# A minibinder interface on putative phosphoserine phosphatase 2

The target was putative phosphoserine phosphatase 2 from Hydrogenobacter thermophilus.

Target sequence: MKRLYLVRHAQSEYNEKGIFQGRLDSDLTPLGFVQARLLAREFLKKKVDIIYSSPQRRAYKTALTISDMLGTQLVVDERLREMSFGEYEGKHFWSMLEAHKDVFLNWLSNPVKHPLPTQESMEEFEKRVRSFLEDVKSSHYQNMLIVAHGGTLHAIVCLLTGIGLENLWNIHMDNAGITEIHMEGEKSTLVYLNKLCHTRQLT

Starting binder sequence: MSPAERVVQAFKDYVDDYDGNMSDDMKEGLKRLLSIALRRFGDELVDDLKEVQKTAKDLKDIIRMLREVLMRLFTRKIQ

Modelled complex:
């Protein structure tokens, strides 16, 4: 049995500012660094054989904070990058609604049927996530921590549970939220979704 | 209609009644966004909206605070 821990990166500057990031890079906020440290303390209680991280700064710094505390190997994997949102990257949330209402709202409702113009195609996105998951299935590691982004982690859940990528935005994960999946043969079990260590870890 | 749906409908009605500087297109956008937010955030949305109802001074203030709630929820969650 393999155990996957999925961690959405801690709060970034662009999360705080309401800016669409995709492949754009921003640093962790002061709250984001606190979240990353609380994550690391939570993972001291768990067996983690290896950490995989997106190369993007917000995920990498979250993963590095955990890796440093645990003393666990950290490997960067390009397939874990957030979906590219194309020309919409850098736009403020309200600019999207005001200038691109139907495109934006349709995409939120069903990103497979209504992709953003110029975004990374859903086919390419699925392909790279599946490629990563094939390596996870064949790995000799049993307990793996994956630090990435909302879109990418939602896709992992959608693909492993079989609900499909049309549900990409029907899954909810907070910054620093933890999700646990068990893999056994061709079956996967979602054990819990979006556990928030920073709200209950003070006790 | 569920209690949660009643709260969301009240805010859709506030949006429709707002006579300030907001286009019909933006009003439609906010109402659709409220529907999406209810489906995705459930009680978190409803609790925030109830707090707006308790603390807002007038309709202009309700719309301002609604926009803040929606931006916070969606920008924390999409990426």
């Amino acid at each position: 049995m393999k155990r996957l821990y999925l961690v959405r990166h801690a709060q970034s500057e662009y999360n705080e500012k309401g800016i669409f990031q995709g492949r754009l890079d921003s640093d962790l906020t002061p709250l984001g660094f606190v979240q990353a440290r609380l994550l690391a303390r939570e993972f001291l209680k768990k067996k983690v054989d290896i950490i995989y991280s997106s190369p993007q700064r917000r995920a990498y710094k979250t993963a590095l904070t955990i890796s440093d505390m645990l003393g666990t190997q950290l490997v960067v994997d390009e397939r874990l990058r957030e979906m590219s949102f194309g020309e919409y990257e850098g736009k403020h949330f309200w600019s999207m609604l005001e200038a691109h209402k139907d495109v934006f709202l349709n995409w939120l409702s069903n990103p497979v049927k209504h992709p953003l113009p110029t975004q990374e195609s859903m086919e390419e996105f699925e392909k790279r996530v599946r490629s990563f998951l094939e390596d996870v299935k064949s790995s000799h590691y049993q307990n793996m921590l994956i630090v990435a982004h909302g879109g990418t982690l939602h896709a992992i859940v959608c693909l492993l549970t079989g609900i499909g990528l049309e549900n990409l935005w029907n899954i909810h994960m907070d910054n620093a939220g933890i999700t646990e999946i068990h893999m056994e043969g061709e079956k996967s079990t979602l054990v819990y979704l979006n556990k928030l260590c920073h709200t209950r870890q003070l006790t | 209609m569920s209690p949660a749906e009643r709260v969301v409908q009240a805010f859709k009605d506030y949006v429709d009644d707002y006579d300030g500087n907001m286009s019909d297109d933006m009003k439609e956008g906010l109402k659709r966004l409220l529907s999406i937010a209810l489906r995705r955030f459930g009680d978190e949305l409803v609790d925030d909206l109830k707090e707006v109802q308790k603390t807002a001074k007038d309709l202009k203030d309700i719309i301002r605070m609604l926009r803040e709630v929606l931006m916070r929820l969606f920008t924390r969650k999409i990426q």

Every structure and outcome here reflects how a prediction model saw the interface, and none was measured in a lab.

## The binder's C-terminal end

Step 1 made the change K77E in the starting binder, which served as the template. K77, on helix 4, lay against target H172 and formed a salt bridge with target D174. The model saw no real difference. E77 stayed against H172 and hydrogen bonded to it, which may have offset the missing salt bridge. The template kept lysine.

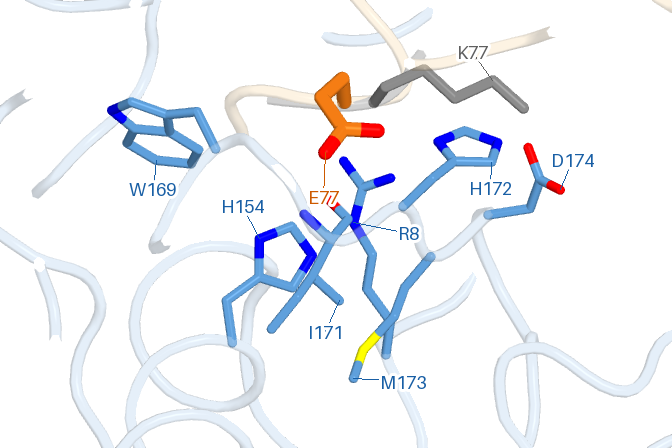
K77E near target H172 and D174, with the old side chain in gray, the new one in orange and target residues in blue. Throughout, dashed lines are the polar contacts of just the one model drawn; the discussion ignores those that don't recur across predictions.

Step 2, I78E, replaced an isoleucine nestled among target F20, W107 and W169. The result was probably a predicted loss, and I78 stayed. Glutamate only grazed target R8, F20 and W169, suggesting that a charged group was poorly suited to this aromatic patch.

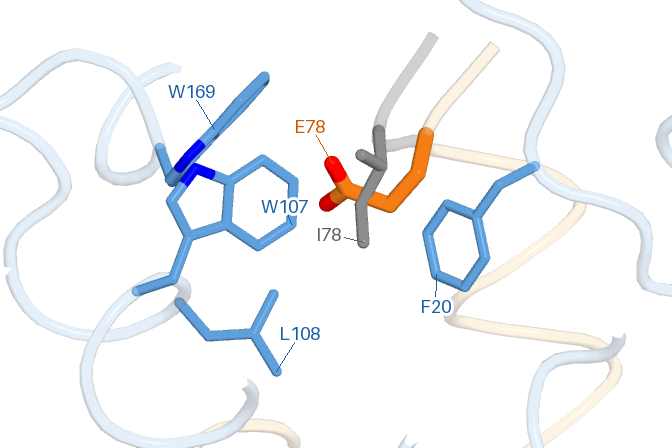
I78E beside target F20, W107, L108 and W169.

Step 3 changed the terminal residue with Q79M. The glutamine had rested on target F20 and Q21 and hydrogen bonded to R8 and the backbone of I19 and Q21. This design was more likely to bind, by the model, and became the template. M79 lay across target I19, F20 and F93, with a backbone hydrogen bond to Q21. Its flexible, nonpolar side chain presumably covered that hydrophobic cluster better than an amide could.

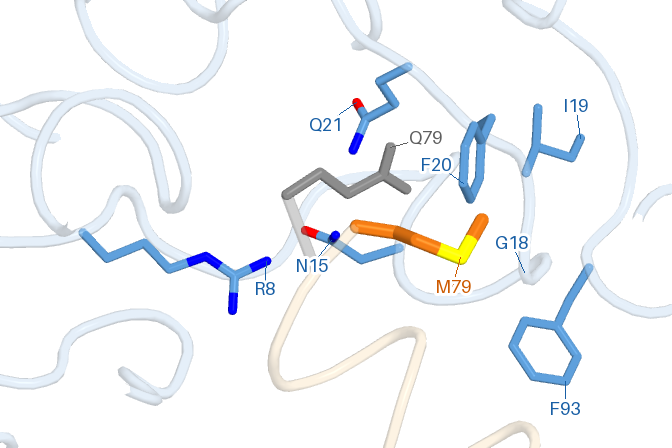
Q79M among target I19, F20, Q21 and F93.

Step 4 combined I36N, T75S, K77Y and M79T. On the target, I36 had touched L105, T75 had met G18 and F93, K77 had engaged H172 and D174, and M79 had covered the cluster around F20. The prediction was about level, so the template stood. The binder shifted: S75 had no stable partner, Y77 leaned on target L108 and W169, and T79 reached E82, F85 and W169. New contacts may have balanced lost ones.

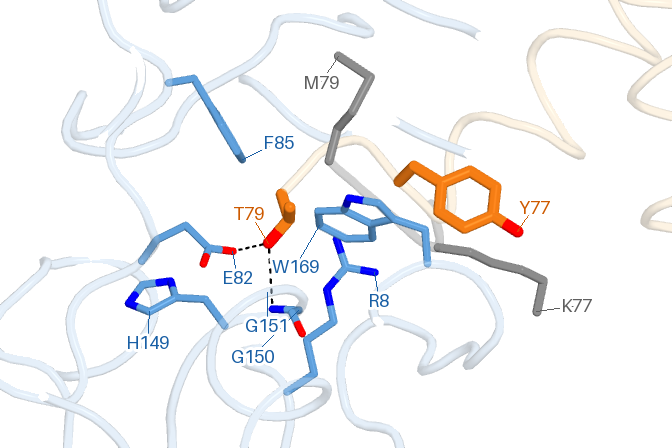
M79T and K77Y with target R8, E82, F85 and W169.

Step 5 tried M79N alone, removing the methionine from target I19, F20 and F93. A predicted loss followed, and the change was dropped. N79 hydrogen bonded to target R8, H9, N15, I19 and Q21 but did not reach F93. Here, added polar contacts apparently failed to repay the lost hydrophobic packing.

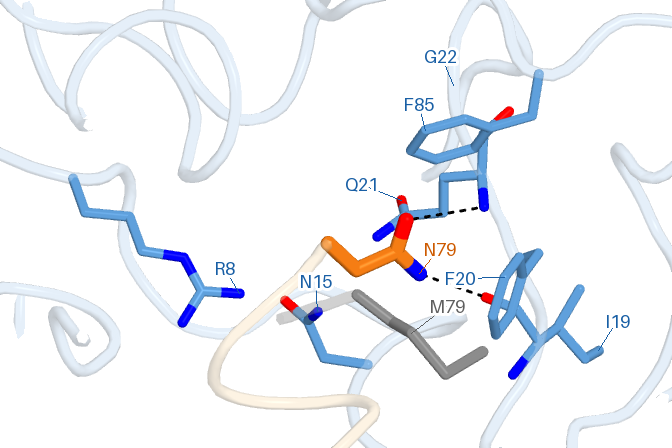
M79N near target R8, N15, I19, F20 and Q21.

## Helices 2 and 4 and the tail

Step 6 made M71I on helix 4, where methionine sat against target F93 and W94. There was no clear predicted gain or loss, and M71 remained. Isoleucine met the same two rings, so either nonpolar shape seemed adequate.

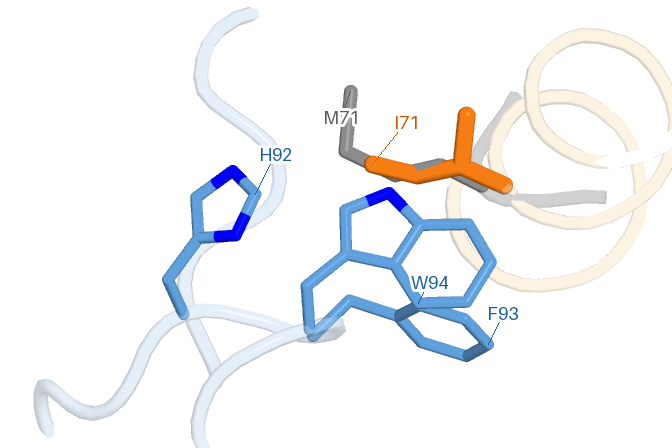
M71I beside target H92, F93 and W94.

Step 7 introduced G29A, I36L, R40I and T75V. G29 had hardly reached the target, I36 had touched its L105, and T75 its G18 and F93. R40 had hydrogen bonded to target N170 and the backbone of L108 and W169. By the model, the variant was probably less likely to bind, and it was set aside. A29 met target K101, L36 met L108, and V75 met N15 and G18, while I40 merely brushed W169. Losing arginine's bonds was a plausible cause, though this step did not isolate it.

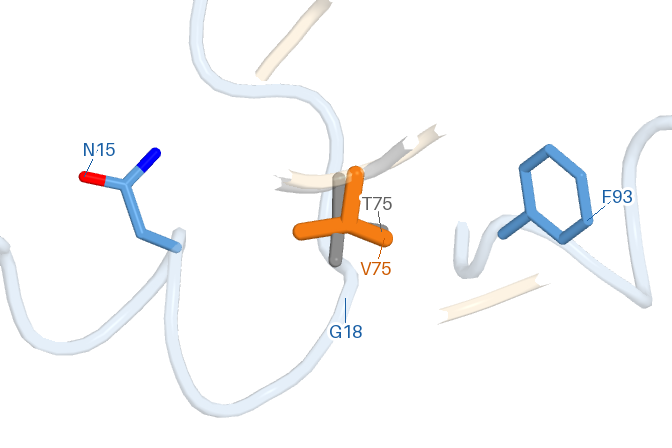
T75V with target N15, G18 and F93.

Step 8 combined D25W, R32V, T75Q and I78L. D25 and R32 had formed salt bridges with target K101 and D102, respectively, while T75 had touched target G18 and F93, and I78 target W169. The predicted loss was large, and the template was retained. The model could not place this binder reliably, leaving no contacts to interpret. Removing both salt bridges from helix 2 may have contributed, but no single change could be blamed.

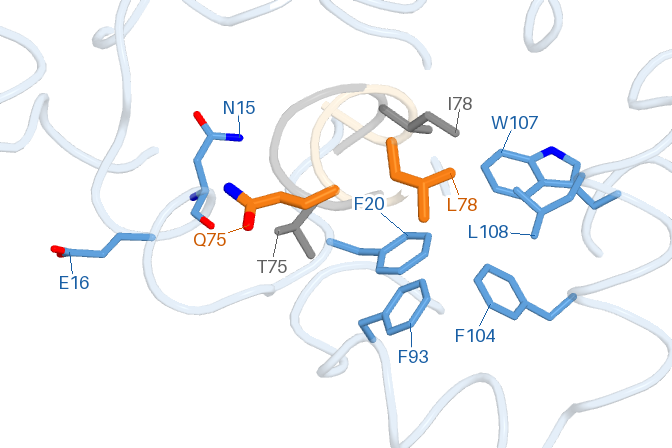
I78L and T75Q with target N15, F20, F93 and W107.

Step 9, M79A, shortened the side chain that covered target I19, F20 and F93. The model rated it less likely to bind, so methionine stayed. A79 sat by target E82 and H149 instead. A methyl group was probably too small to span the hydrophobic cluster.

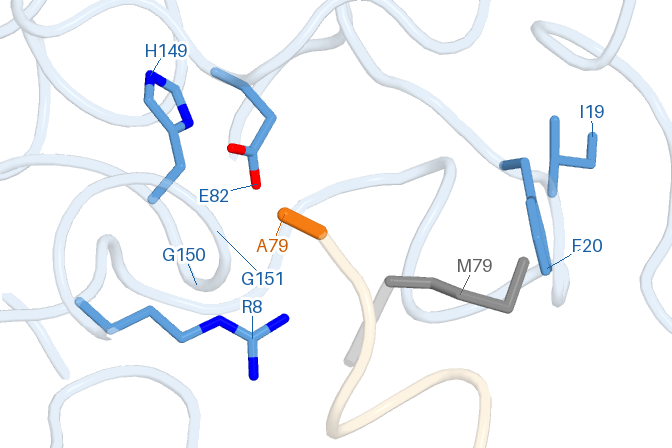
M79A near target I19, F20, E82 and H149.

## The target's W169 edge and N15 to Q21 segment

Step 10 made R40I by itself. The arginine had lain on target W169 and hydrogen bonded to L108, W169 and N170. This was probably a predicted loss and was not carried forward. I40 made only glancing contact with W169 and N170. An isoleucine side chain cannot donate hydrogen bonds, which this edge of the target appeared to favor, and the same deficit could account for step 7.

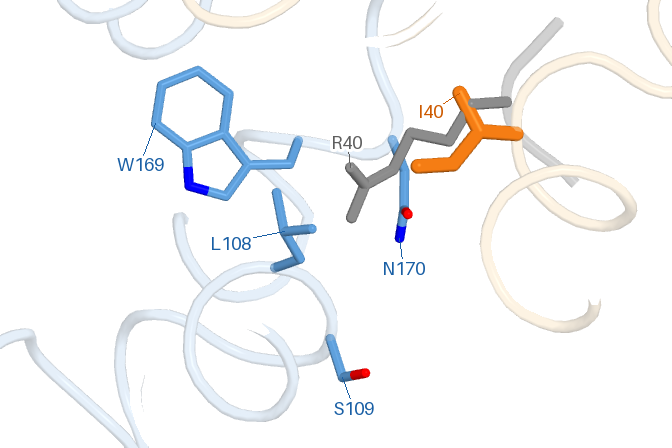
R40I beside target L108, S109, W169 and N170.

In step 11, T75H replaced the threonine resting on target G18 and F93. The predicted likelihood of binding hardly moved, and the template was unchanged. H75 lay against target N15 and G18 and hydrogen bonded to the backbone of I19, perhaps an even trade for the F93 contact.

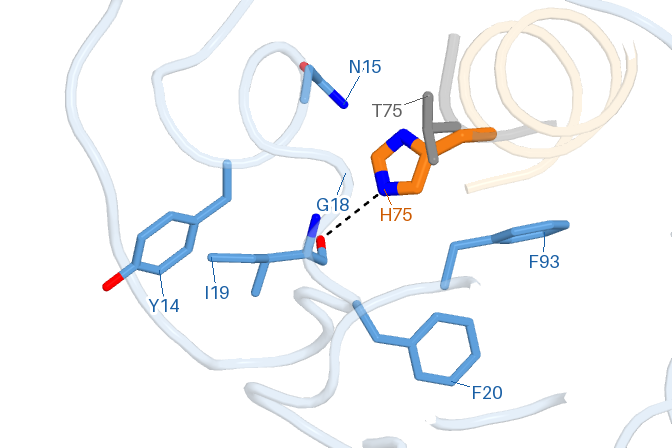
T75H among target N15, G18, I19 and F93.

Step 12 brought together R40Q, M71E, R72E and M79N. R40 had bonded to the target's W169 edge, M71 had touched its F93 and W94, and M79 its F20 cluster, while R72 had no lasting partner. The set came out roughly even in the model and was not adopted. Q40 preserved bonds to target L108 and N170, E71 added bonds to H92 and W94, and N79 bonded around N15. Since M79N alone had been a predicted loss, the other changes seemingly compensated.

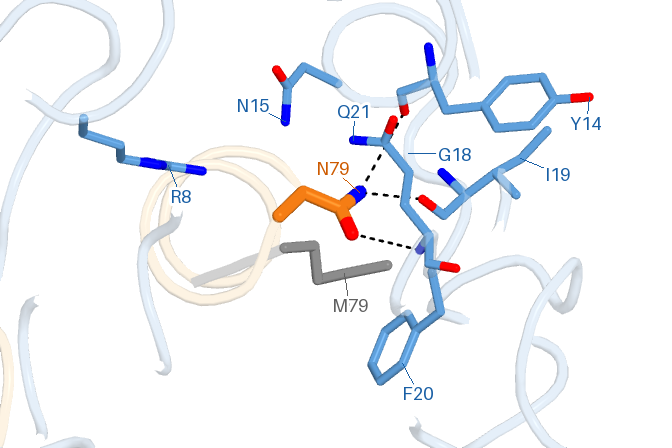
M79N with target R8, Y14, N15, I19 and Q21.

Step 13 combined I36W, R40H, I78A and M79L. On the target, I36 had contacted L105, R40 the W169 edge, I78 W169 itself, and M79 the F20 cluster. The prediction was essentially unchanged, and the template stood. W36 met target L108, H40 met N170, and the backbone of A78 bonded to R8. L79 settled against target E82, F85, G150 and W169, possibly replacing packing that I78 had supplied.

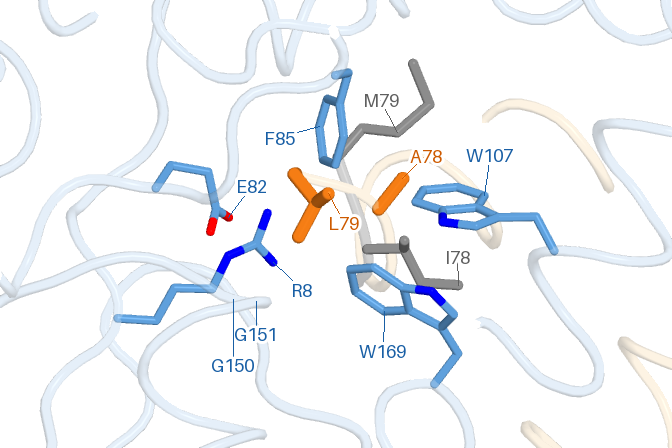
M79L and I78A near target R8, E82, F85 and W169.

Step 14 tested T75V on its own, at the threonine touching target G18 and F93. It gave a predicted gain and joined M79 in the template. V75 rested on target N15 and hydrogen bonded through its backbone to R8, while binder R40 added a bond to the backbone of target S109. Valine has a methyl in place of threonine's hydroxyl, which may have made it easier to bury without adding bulk. The accompanying changes in step 7 had evidently masked this benefit.

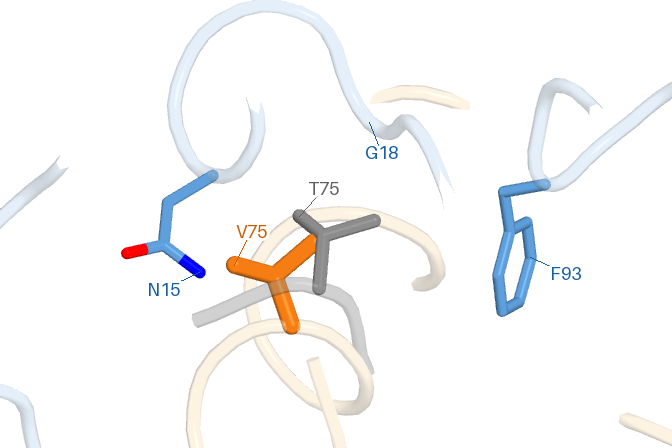
T75V beside target N15, G18 and F93.

Step 15 made R40Q, D48A, Q53L and M71H. R40 had bonded to target L108, S109, W169 and N170, and M71 had lain on target F93 and W94. D48 and Q53, on helix 3, had no persistent target contact. By the model, this design was more likely to bind, and all four changes entered the template. Q40 retained the L108 backbone bond and W169 packing, H71 stayed on both rings, and A48 and L53 remained off the interface. These contacts did not explain the gain or single out a change.

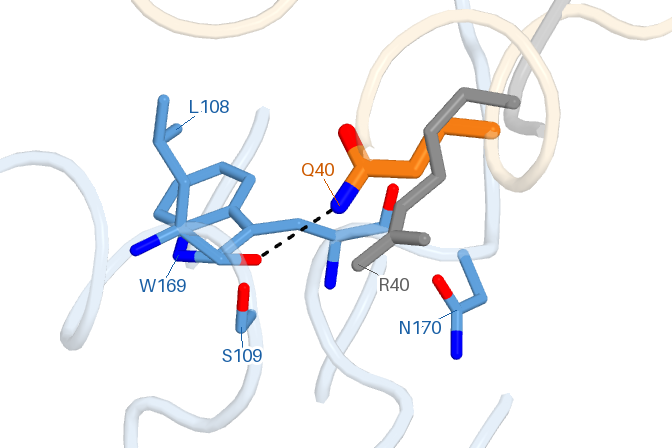
R40Q with target L108, S109, W169 and N170.

## The contact helices and the scaffold behind them

Step 16 made R32S on helix 2. The arginine had formed a salt bridge with target D102, hydrogen bonded to N106 and lain along L105, though close to the positive K101. The outcome was a predicted loss, so R32 was kept. Serine preserved only the L105 contact. It was likely too short to reach the polar partners, whose value seemed to outweigh any repulsion from K101.

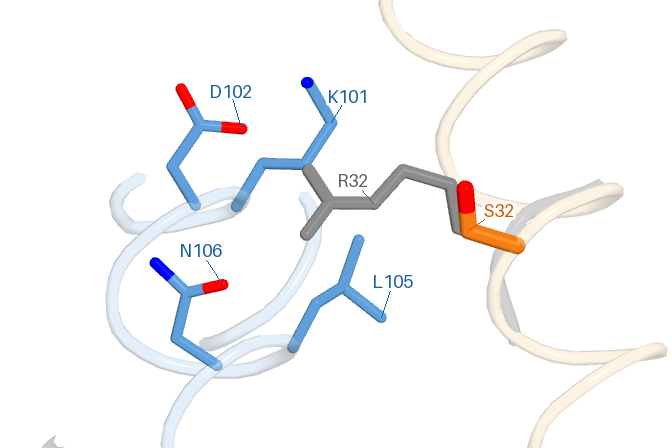
R32S near target K101, D102, L105 and N106.

Step 17, V75Y, replaced a valine that in this template touched target G18 and F93. Binding became less likely, by the model, and valine stayed. Y75 spread over target N15, G18 and I19 and bonded to the backbone of Y14, N15 and I19. However, binder R32, I36 and Q40 lost contacts with target N106, L108 and W169, respectively. The large ring may have disturbed how helix 2 was seated.

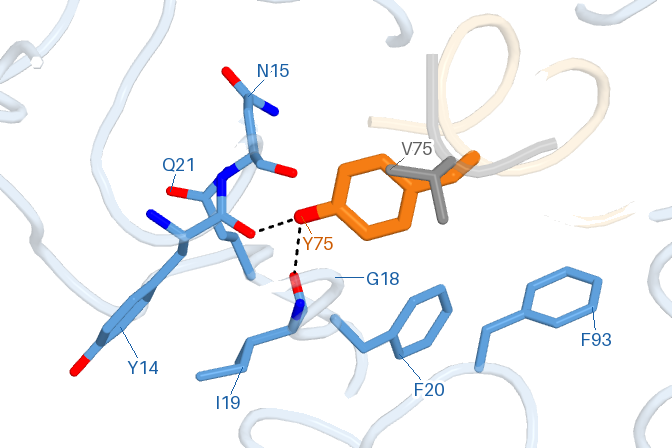
V75Y among target Y14, N15, G18 and I19.

Step 18 combined R39K, L45F, D47N and M79N. R39 had hydrogen bonded to target S109, and M79 had covered target G18, I19, F20 and F93, while L45 and D47 had no regular partners. The model returned a loss, and the set was discarded. K39 only skimmed target N170, and N79 made hydrogen bonds but left F93 uncovered. That echoed step 5, although the other changes could have contributed.

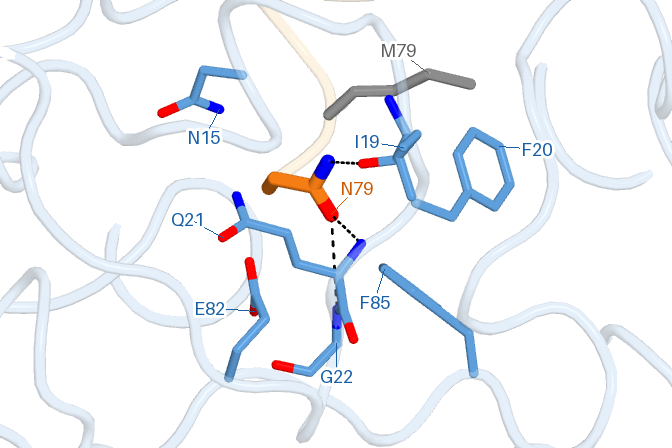
M79N beside target I19, F20, Q21 and G22.

Step 19 made L53Q, I63M, H71M and M79N. L53 and I63 had no consistent target contact, H71 had rested on target F93 and W94, and M79 on the F20 cluster. This variant was far less likely to bind, by the model, and the template held. M71 met the same rings, and N79 again traded packing for hydrogen bonds. Undoing part of step 15 may have compounded the cost of asparagine, but the contacts did not explain so large a drop.

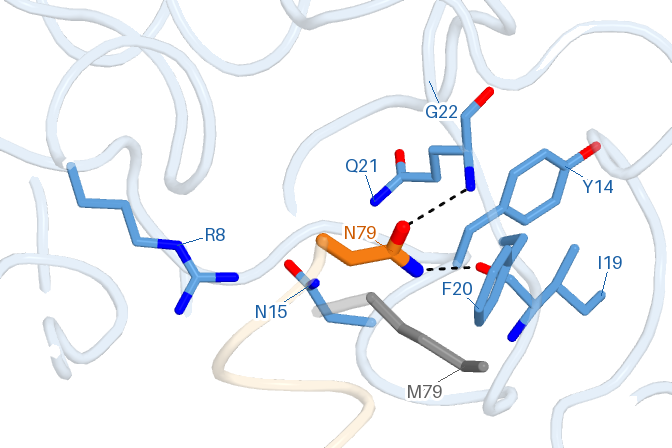
M79N near target R8, I19, F20 and Q21.

## The interface as a whole

The best design was the template from step 15, carrying R40Q, D48A, Q53L, M71H, T75V and Q79M. It was far more likely to bind than the start, by the model, and its interface was predicted with confidence.

Final binder sequence: MSPAERVVQAFKDYVDDYDGNMSDDMKEGLKRLLSIALRQFGDELVDALKEVLKTAKDLKDIIRMLREVLHRLFVRKIM

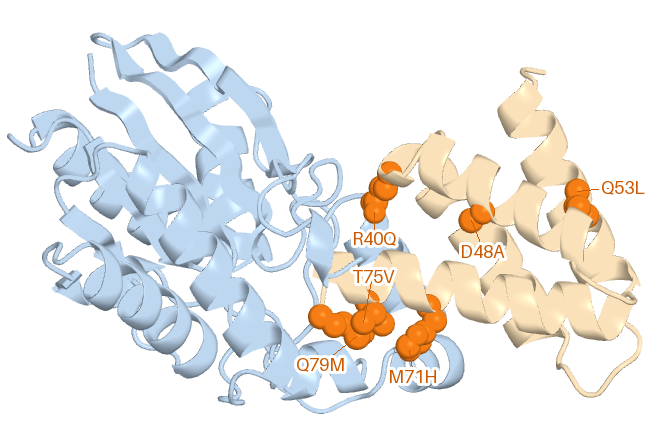
The final complex, with the target in pale blue, the binder in pale orange and side chains that differ from the start as orange spheres.

At the binder's C-terminal end, the predictions favored well-fitted nonpolar side chains: methionine at 79 across target I19, F20 and F93, compact valine at 75 beside target G18, and isoleucine at 78 between target F20 and W169. Position 71 was more permissive, with several side chains able to lie on target F93 and W94, and position 77 tolerated a charge reversal.

On helix 2, the predictions favored long polar side chains. Arginine at 32 reached target D102 and N106, while arginine or glutamine at 40 could donate a hydrogen bond to the backbone of target L108. The best design also kept binder D25 paired with target K101, and binder M26, L30, L33 and I36 along the target's helical surface from F93 to L108.

The predictions argued against asparagine or alanine at 79, tyrosine at 75 and serine at 32, and probably against glutamate at 78 and isoleucine at 40. Some departures from these preferences broke even in combination with other changes, but extra hydrogen bonds at 75 or 79 were no dependable substitute for nonpolar fit.